The target is a recombinase family protein from Paenibacillus elgii.

Target sequence: MPEKVVIYARVNNPSQTHDEQIDACKKFALENDFEIEQIYLDSYSGNSKILVERFNEILKDMNNLGVNVLLTKESSRISRNDLIRFEIEGKFKEYNKLIIPVQSK

Starting binder, an 84-residue minibinder: QRSPRIIIALYQLIQLIDMKIVLLRMLLQGMKEEEEEEPEEDDEEDGEKREEREYIEYLIRKIRKINREIEEAEAKLERAMRRQ

The two are predicted to dock like this:
């Protein structure tokens, strides 16, 4: 039974496409036998309040779906600010959820 | 490379290490700010100095906890690799 994951992609404005980010996550999922259950897309710059609230919503959805892993292209798709990213990752850890940036490093 | 258990265990460990690095940077910044204060022999702590020390102690406790979580994640990874 393959492990279920969700994908998160974010661009700074609506004219940009999410396709490259989604494709990177799909490639990772295929290579590692993950099944994609949901894809979350955003088209805004990531200020701290909006990002934290958004990821809290995603956590609730993941809990309802029974999914414990979120894929994103890179850590900056969560946030470029280490402290904001730390807060989001800490909340995920509290709920036993994992964020995997598939192209980190 | 086709083992979700190994991949998940590895990224769990990576996430904890990244979080520890952030905690260490917070601790370094907090200690730097404390060093800019003069020690006072006969004063009672004001509210800001007490809050800074409590924050540093809080960070130290968080680092100790995450060290234990890293050890647990390392053991989990080792077990997952042995079962492959």
């Amino acid at each position: 039974m393959p492990e279920k994951v969700v994908i998160y992609a974010r661009v700074n404005n609506p004219s940009q496409t999410h396709d490259e980010q989604i494709d990177a996550c799909k490639k990772f999922a295929l290579e590692n036998d993950f099944e994609i259950e949901q894809i979350y897309l955003d088209s805004y710059s990531g200020n701290s309040k909006i990002l934290v609230e958004r990821f809290n919503e995603i956590l609730k959805d993941m809990n309802n779906l029974g999914v414990n892993v979120l894929l994103t292209k890179e850590s900056s798709r969560i946030s470029r600010n280490d402290l904001i990213r730390f807060e989001i990752e800490g909340k995920f850890k509290e709920y036993n959820k994992l964020i995997i940036p598939v192209q980190s490093k | 490379q086709r083992s979700p258990r190994i991949i998940i265990a590895l990224y769990q460990l990576i996430q904890l290490i990244d979080m520890k690095i952030v905690l260490l940077r917070m601790l370094l910044q907090g200690m730097k700010e404390e060093e800019e204060e003069e020690p006072e022999e006969d004063d009672e702590e004001d509210g800001e100095k007490r809050e800074e020390r409590e924050y540093i102690e809080y960070l130290i406790r968080k680092i100790r906890k995450i060290n234990r979580e890293i050890e647990e994640a390392e053991a989990k990874l080792e077990r997952a690799m042995r079962r492959q």

All structures and binding effects here come from computation, and none has been measured.

Step 1 applies p.Gln1Leu/p.Val22Leu to the starting binder, which serves as the parent sequence. Gln1 grazes target Glu31, and Val22 rests on target Phe86. If these substitutions are made, the binder is predicted to bind about equally well. Leu22 reaches target Asp82 too, but binder Tyr11 and Gln15 lose contacts, perhaps offsetting that. The parent sequence stays.

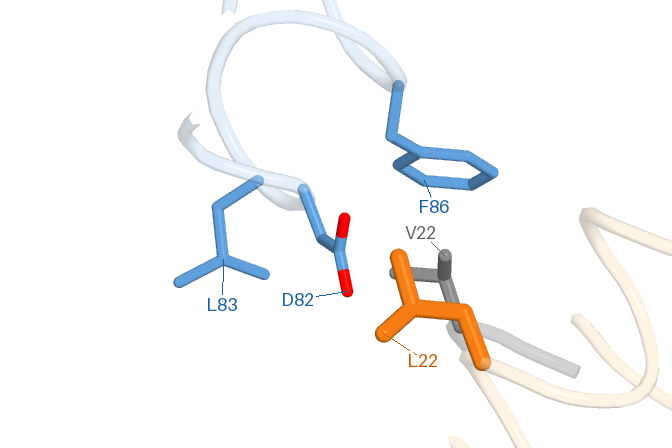
p.Val22Leu beside target Asp82, Leu83 and Phe86, with the old side chain gray, the new one orange and target residues blue. The close-ups each come from a single predicted structure, whose polar contacts are dashed; only those that persist from model to model count as bonds in the text.

Step 2, p.Gln1Tyr/p.Glu69Pro, changes Gln1 and the second helix's Glu69, which forms a salt bridge with target Lys93. Predicted binding is worse than that of the parent sequence. Tyr1 finds no steady partner and Pro69 hardly reaches Lys93. Proline may also distort the helix.

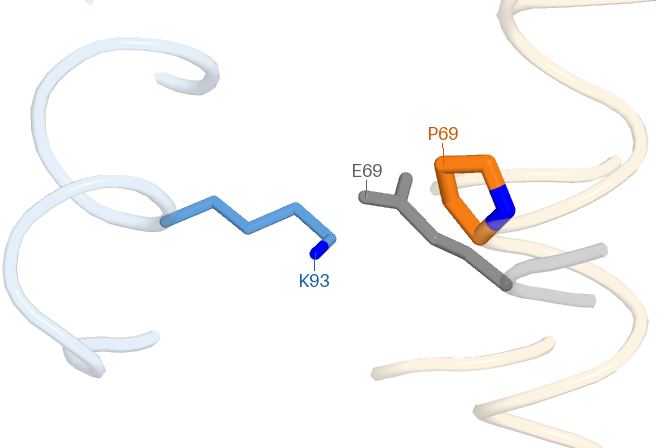
p.Glu69Pro near target Lys93.

Step 3 is p.Pro4Ile/p.Leu16Trp/p.Met19Phe. In the first helix, Pro4 touches target Phe34, Leu16 touches Lys93, and Met19 spans Phe86, Glu89 and Lys93. Next to the parent sequence, this variant is expected to bind far worse. No reliable complex emerges; neighboring aromatic rings may crowd the target's helix.

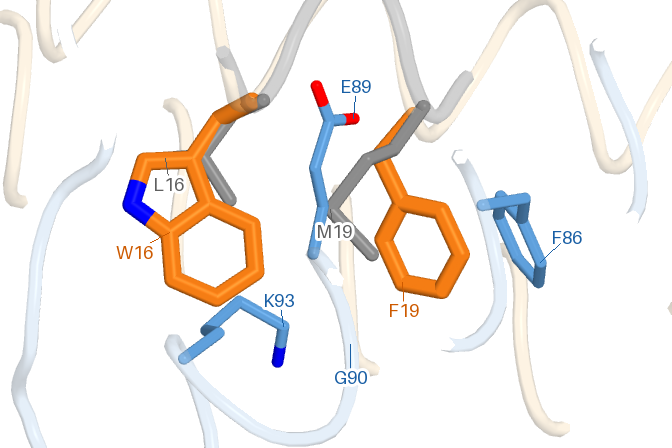
p.Leu16Trp/p.Met19Phe overlaid on the parent pose, by target Phe86, Glu89 and Lys93.

Step 4, p.Tyr11Trp/p.Leu23Arg/p.Glu69Lys, replaces Tyr11, which lies against target Phe28, Leu98 and Ile100, along with Leu23 on Phe86 and Glu69 by Lys93. For this variant, predicted binding deteriorates sharply. Its placement is uncertain, but a larger ring, a charge on a hydrophobic patch and a lysine facing another lysine are all plausible liabilities.

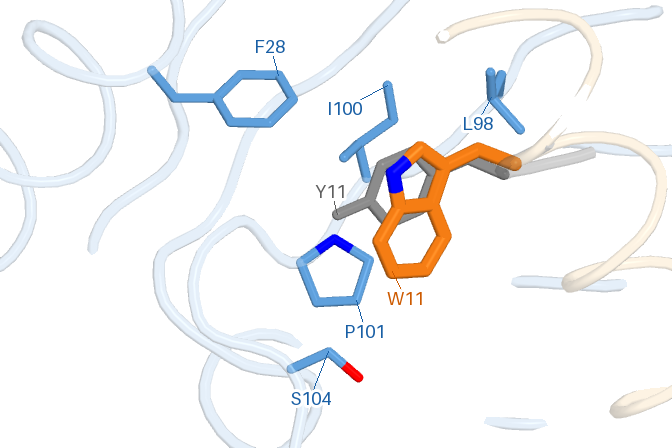
p.Tyr11Trp with target Phe28, Leu98 and Ile100.

Step 5 is p.Arg2Leu/p.Gln15Arg/p.Glu69Asn. Arg2 brushes target Glu31 and Asn32, Gln15 touches Leu98 and hydrogen-bonds to the Ile99 backbone, and Glu69 pairs with Lys93. With these substitutions, the binder should bind about equally well in the model. Arg15 forms a salt bridge with target Glu89 but approaches the like-charged Arg85, so the effects may cancel. Asn69 still touches Lys93, suggesting that the original salt bridge is replaceable.

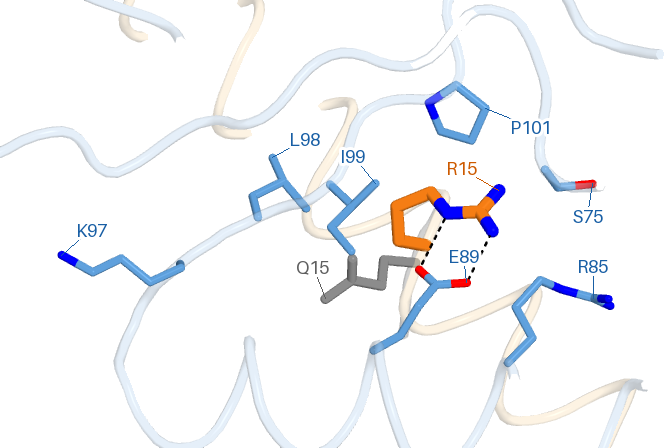
p.Gln15Arg among target Arg85, Glu89, Leu98 and Pro101.

Step 6, p.Arg2Glu/p.Ile8Phe/p.Met19Asp, alters Arg2, Met19 on the target's helix, and Ile8, which contacts target Glu3, Phe34 and Val69. Modelled binding is far weaker than the parent's. Phe8 reaches target Leu98 and Ile100, while binder Tyr11 loses Leu98. Asp19 pairs with target Arg85 but sits near Glu89 and against Phe86, probably a poor place for a negative charge.

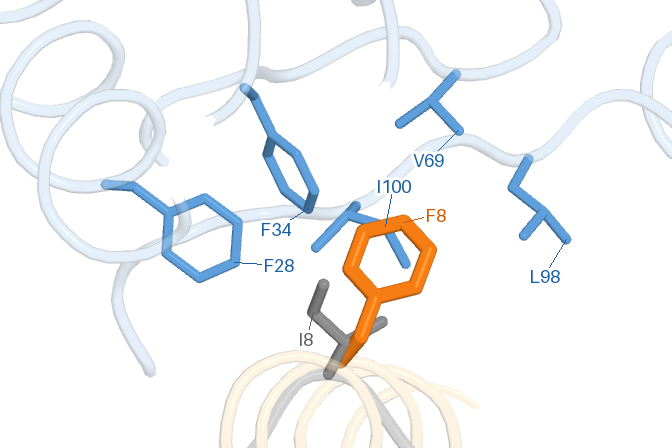
p.Ile8Phe with target Phe34, Val69, Leu98 and Ile100, the old binder overlaid on the new pose.

Step 7 is p.Ile7Tyr/p.Ile8Tyr. Ile7 meets target Phe28, Asn32 and Phe34, sharing the last with Ile8. Compared with the parent sequence, the variant is predicted to bind much worse. It has no dependable pose, possibly because this patch cannot hold two tyrosines.

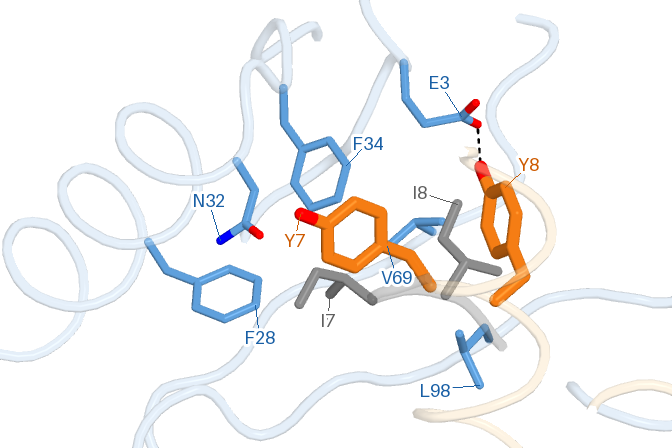
p.Ile7Tyr/p.Ile8Tyr near target Phe28, Asn32, Phe34 and Val69.

Step 8, p.Gln12Glu/p.Met26Ala, replaces Gln12 on target Leu98 and Met26 on target Leu83. For this pair, predicted binding deteriorates. Glu12 keeps Leu98, but Ala26 loses touch with the target. Either the shortened side chain or the charge beside a leucine could be responsible.

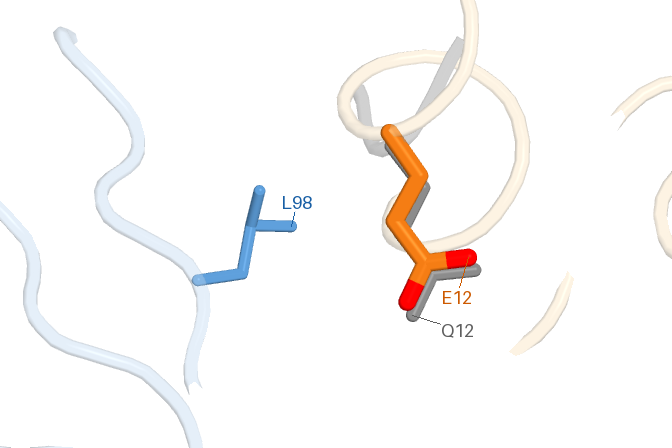
p.Gln12Glu against target Leu98.

Step 9 is p.Tyr11Trp/p.Gln15Gly/p.Glu69Tyr. Tyr11 and Gln15 both touch target Leu98, and Glu69 pairs with Lys93. If these changes are made, the binder is expected to bind far worse. The complex cannot be placed reliably. Trp11 may again be too large, and glycine tends to loosen helices.

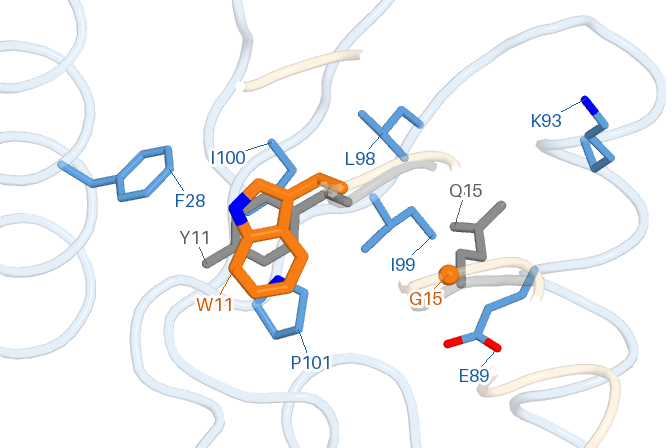
p.Tyr11Trp/p.Gln15Gly near target Phe28, Leu98, Ile99 and Ile100.

Step 10, p.Arg2Asn/p.Glu37Gly, changes two loop residues: Arg2, which skims target Glu31 and Asn32, and Glu37, which has no steady partner. Predicted binding is on par with that of the parent sequence. Asn2 only brushes Asn32 and Gly37 stays clear, so little seems to change. The parent sequence is kept.

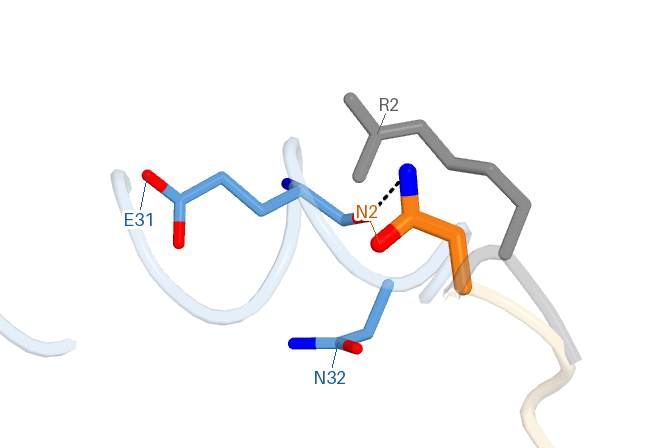
p.Arg2Asn beside target Glu31 and Asn32.

Step 11 is p.Gln1His/p.Tyr11Val/p.Gln12Glu. Gln1 lies near target Glu31, Tyr11 spans Phe28, Leu98 and Ile100, and Gln12 touches Leu98. Next to the parent sequence, this variant binds far worse in the model. Val11 no longer reaches Phe28, and Glu12 has only a faint hold on Leu98. The hydrophobic patch is probably underfilled.

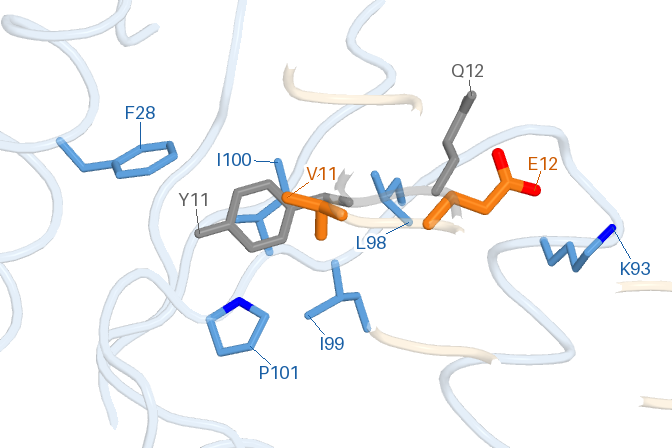
p.Tyr11Val/p.Gln12Glu with target Phe28, Lys93, Leu98 and Ile100.

Step 12, p.Tyr11His/p.Met19Ile/p.Glu69Ala, replaces Tyr11 on that patch, Met19 on the target's helix and Glu69 by target Lys93. Here, predicted binding deteriorates greatly. His11 loses Phe28, Ile19 loses Glu89, and Ala69 loses Lys93. Shorter reach may explain the result, though no single substitution is isolated.

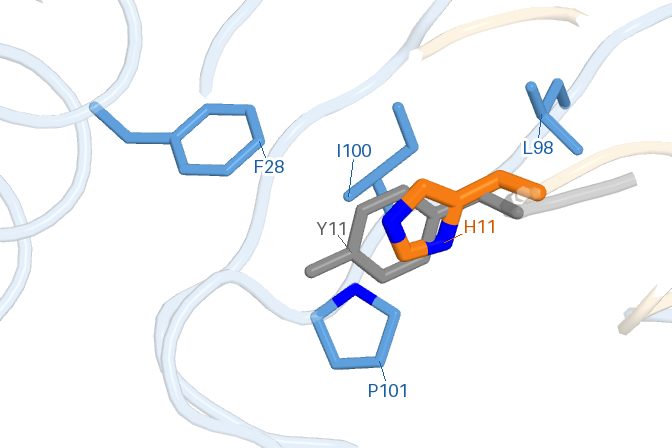
p.Tyr11His with target Phe28, Leu98 and Ile100.

Step 13 is p.Met19Leu/p.Val22Lys, at two residues that lie on target Phe86. With both changed, the binder is predicted to bind much worse. The new side chains keep Phe86, but Leu19 misses Glu89, and binder Leu23 and Met26 lose their contacts. Branching at 19 or charge at 22 may unsettle this end of the helix.

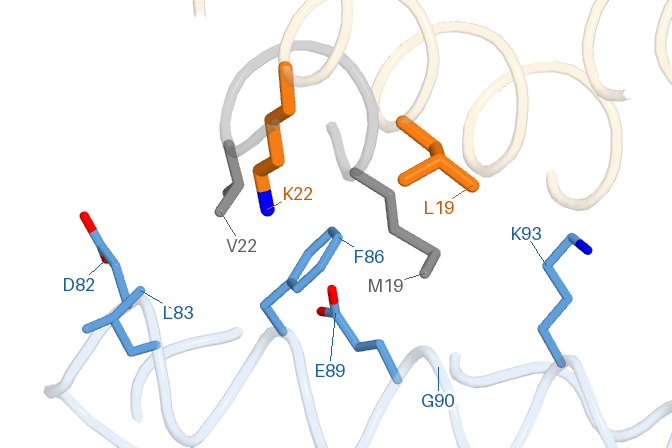
p.Met19Leu/p.Val22Lys near target Phe86, Glu89 and Lys93.

Step 14, p.Pro4Trp/p.Gln12Val/p.Val22Phe, alters residues touching target Phe34, Leu98 and Phe86, respectively. Expected binding is far worse than the parent's. No trustworthy pose is available to explain this, though large rings replacing compact side chains could obstruct docking.

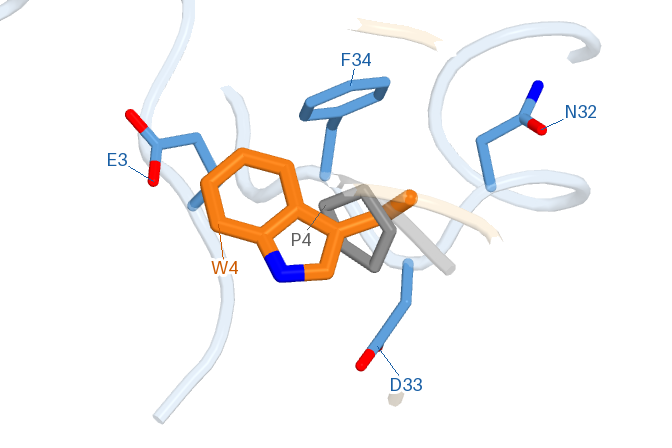
p.Pro4Trp overlaid on the parent pose, near target Glu3, Asp33 and Phe34.

Step 15, p.Tyr11Glu/p.Glu69Arg, removes the ring on target Phe28, Leu98 and Ile100 and the acid paired with Lys93. Relative to the parent sequence, the variant is predicted to bind far worse. The pose is unreliable, but Glu11 would put charge on a hydrophobic surface, and Arg69 could repel Lys93.

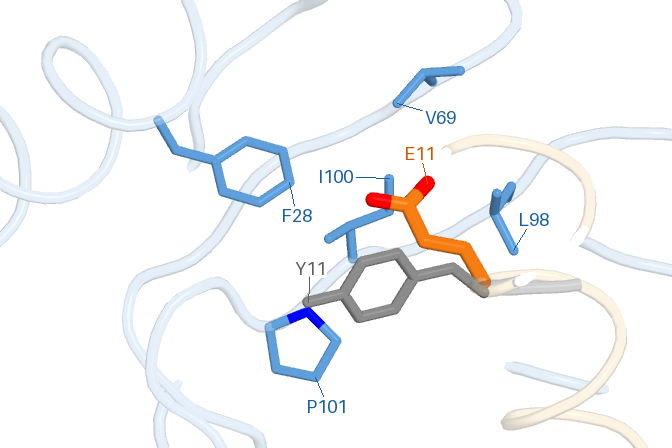
p.Tyr11Glu overlaid on the parent pose, by target Phe28, Leu98 and Ile100.

Step 16 is p.Gln1Ser/p.Val22Ile/p.Met26Val. The old residues graze target Glu31 and rest on Phe86 and Leu83, respectively. For this variant, binding probably persists about unchanged in the model. Ile22 adds target Asp82, perhaps compensating for Val26 scarcely reaching Leu83. The starting binder remains the parent sequence.

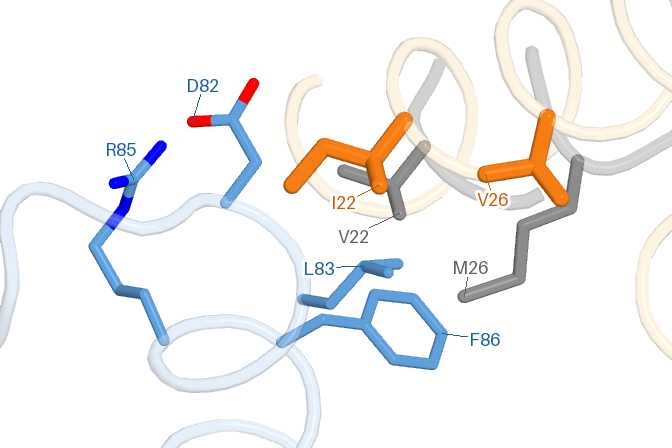
p.Val22Ile/p.Met26Val with target Asp82, Leu83 and Phe86.

Step 17 is p.Arg2Asn/p.Gln15Thr. Arg2 lightly touches target Glu31 and Asn32, while Gln15 contacts Leu98 and the Ile99 backbone. If these substitutions are made, the binder is predicted to bind better. Asn2 hydrogen-bonds to target Asn32, whereas Thr15 gives up its backbone hydrogen bond and only skims the surface. Asn2 brings no gain in step 10, so Thr15 or the combination may matter, though Thr15's contacts do not explain why. This variant becomes the parent sequence.

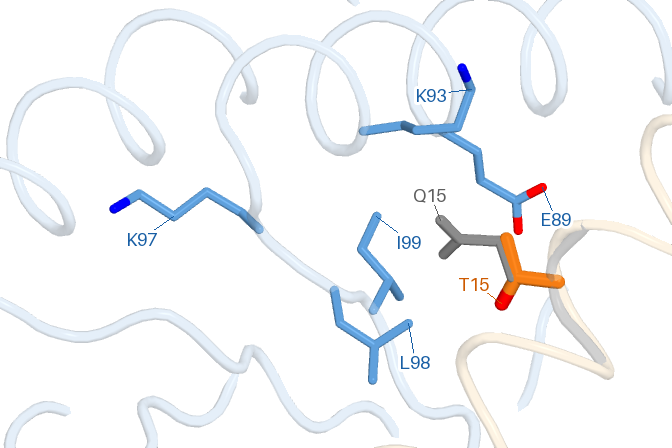
p.Gln15Thr near target Glu89, Leu98 and Ile99.

Step 18 is p.Gln1His/p.Ile7Thr/p.Gln12Trp. Gln1 now has no steady partner, Ile7 meets target Phe28, Asn32 and Phe34, and Gln12 touches Leu98. Predicted binding is better than that of the parent sequence. His1 hydrogen-bonds to target Asp33 and the Leu30 backbone. Thr7 keeps the old packing and hydrogen-bonds to Asn32, while binder Asn2 switches to a backbone hydrogen bond with Glu31. Trp12 spreads across target Lys93, Asn96, Lys97 and Leu98. Broader packing and added hydrogen bonds may both help, and all three substitutions are kept.

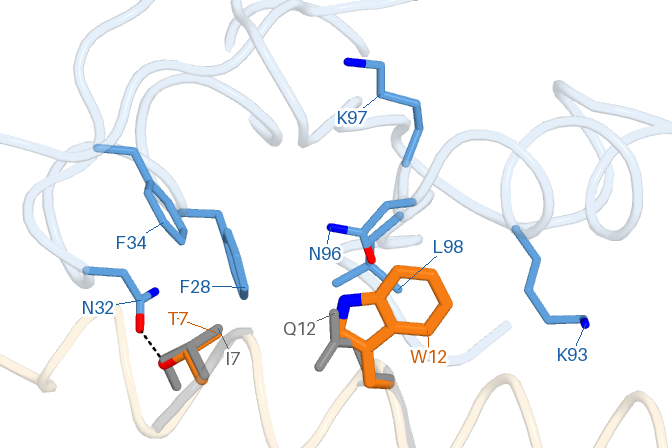
p.Ile7Thr/p.Gln12Trp with target Phe28, Asn32, Phe34, Lys93, Asn96, Lys97 and Leu98.

The best design overall carries p.Gln1His/p.Arg2Asn/p.Ile7Thr/p.Gln12Trp/p.Gln15Thr. It is predicted to bind better than the start, with a confidently modelled interface.

Final binder: HNSPRITIALYWLITLIDMKIVLLRMLLQGMKEEEEEEPEEDDEEDGEKREEREYIEYLIRKIRKINREIEEAEAKLERAMRRQ

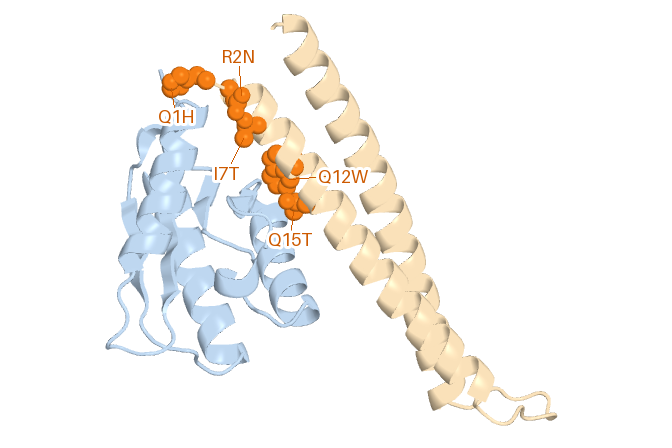
The final complex, with the target pale blue, the binder pale orange and changed side chains as orange spheres.

The predictions favor a binder helix covering two hydrophobic areas of this target. Around target Phe28, Phe34, Val69, Leu98 and Ile100, they favor keeping binder Pro4, Ile8 and Tyr11. Along target Phe86 and Lys93, they favor Leu16, Met19, Leu23 and an aliphatic residue at 22, where valine, leucine and isoleucine all appear acceptable. Every variant altering Tyr11 or Met19 is predicted to bind far worse, although each carries other substitutions too.

At the edges, the predictions favor hydrogen-bonding residues at binder positions 1, 2 and 7, facing target Leu30 to Asp33, together with tryptophan at 12 and threonine at 15. Binder Arg25 and Glu69 complement target Asp82 and Lys93, though the latter pairing seems dispensable. The predictions argue against large rings at 4, 7 and 8, new charges on the hydrophobic areas, and proline or positive charge at 69.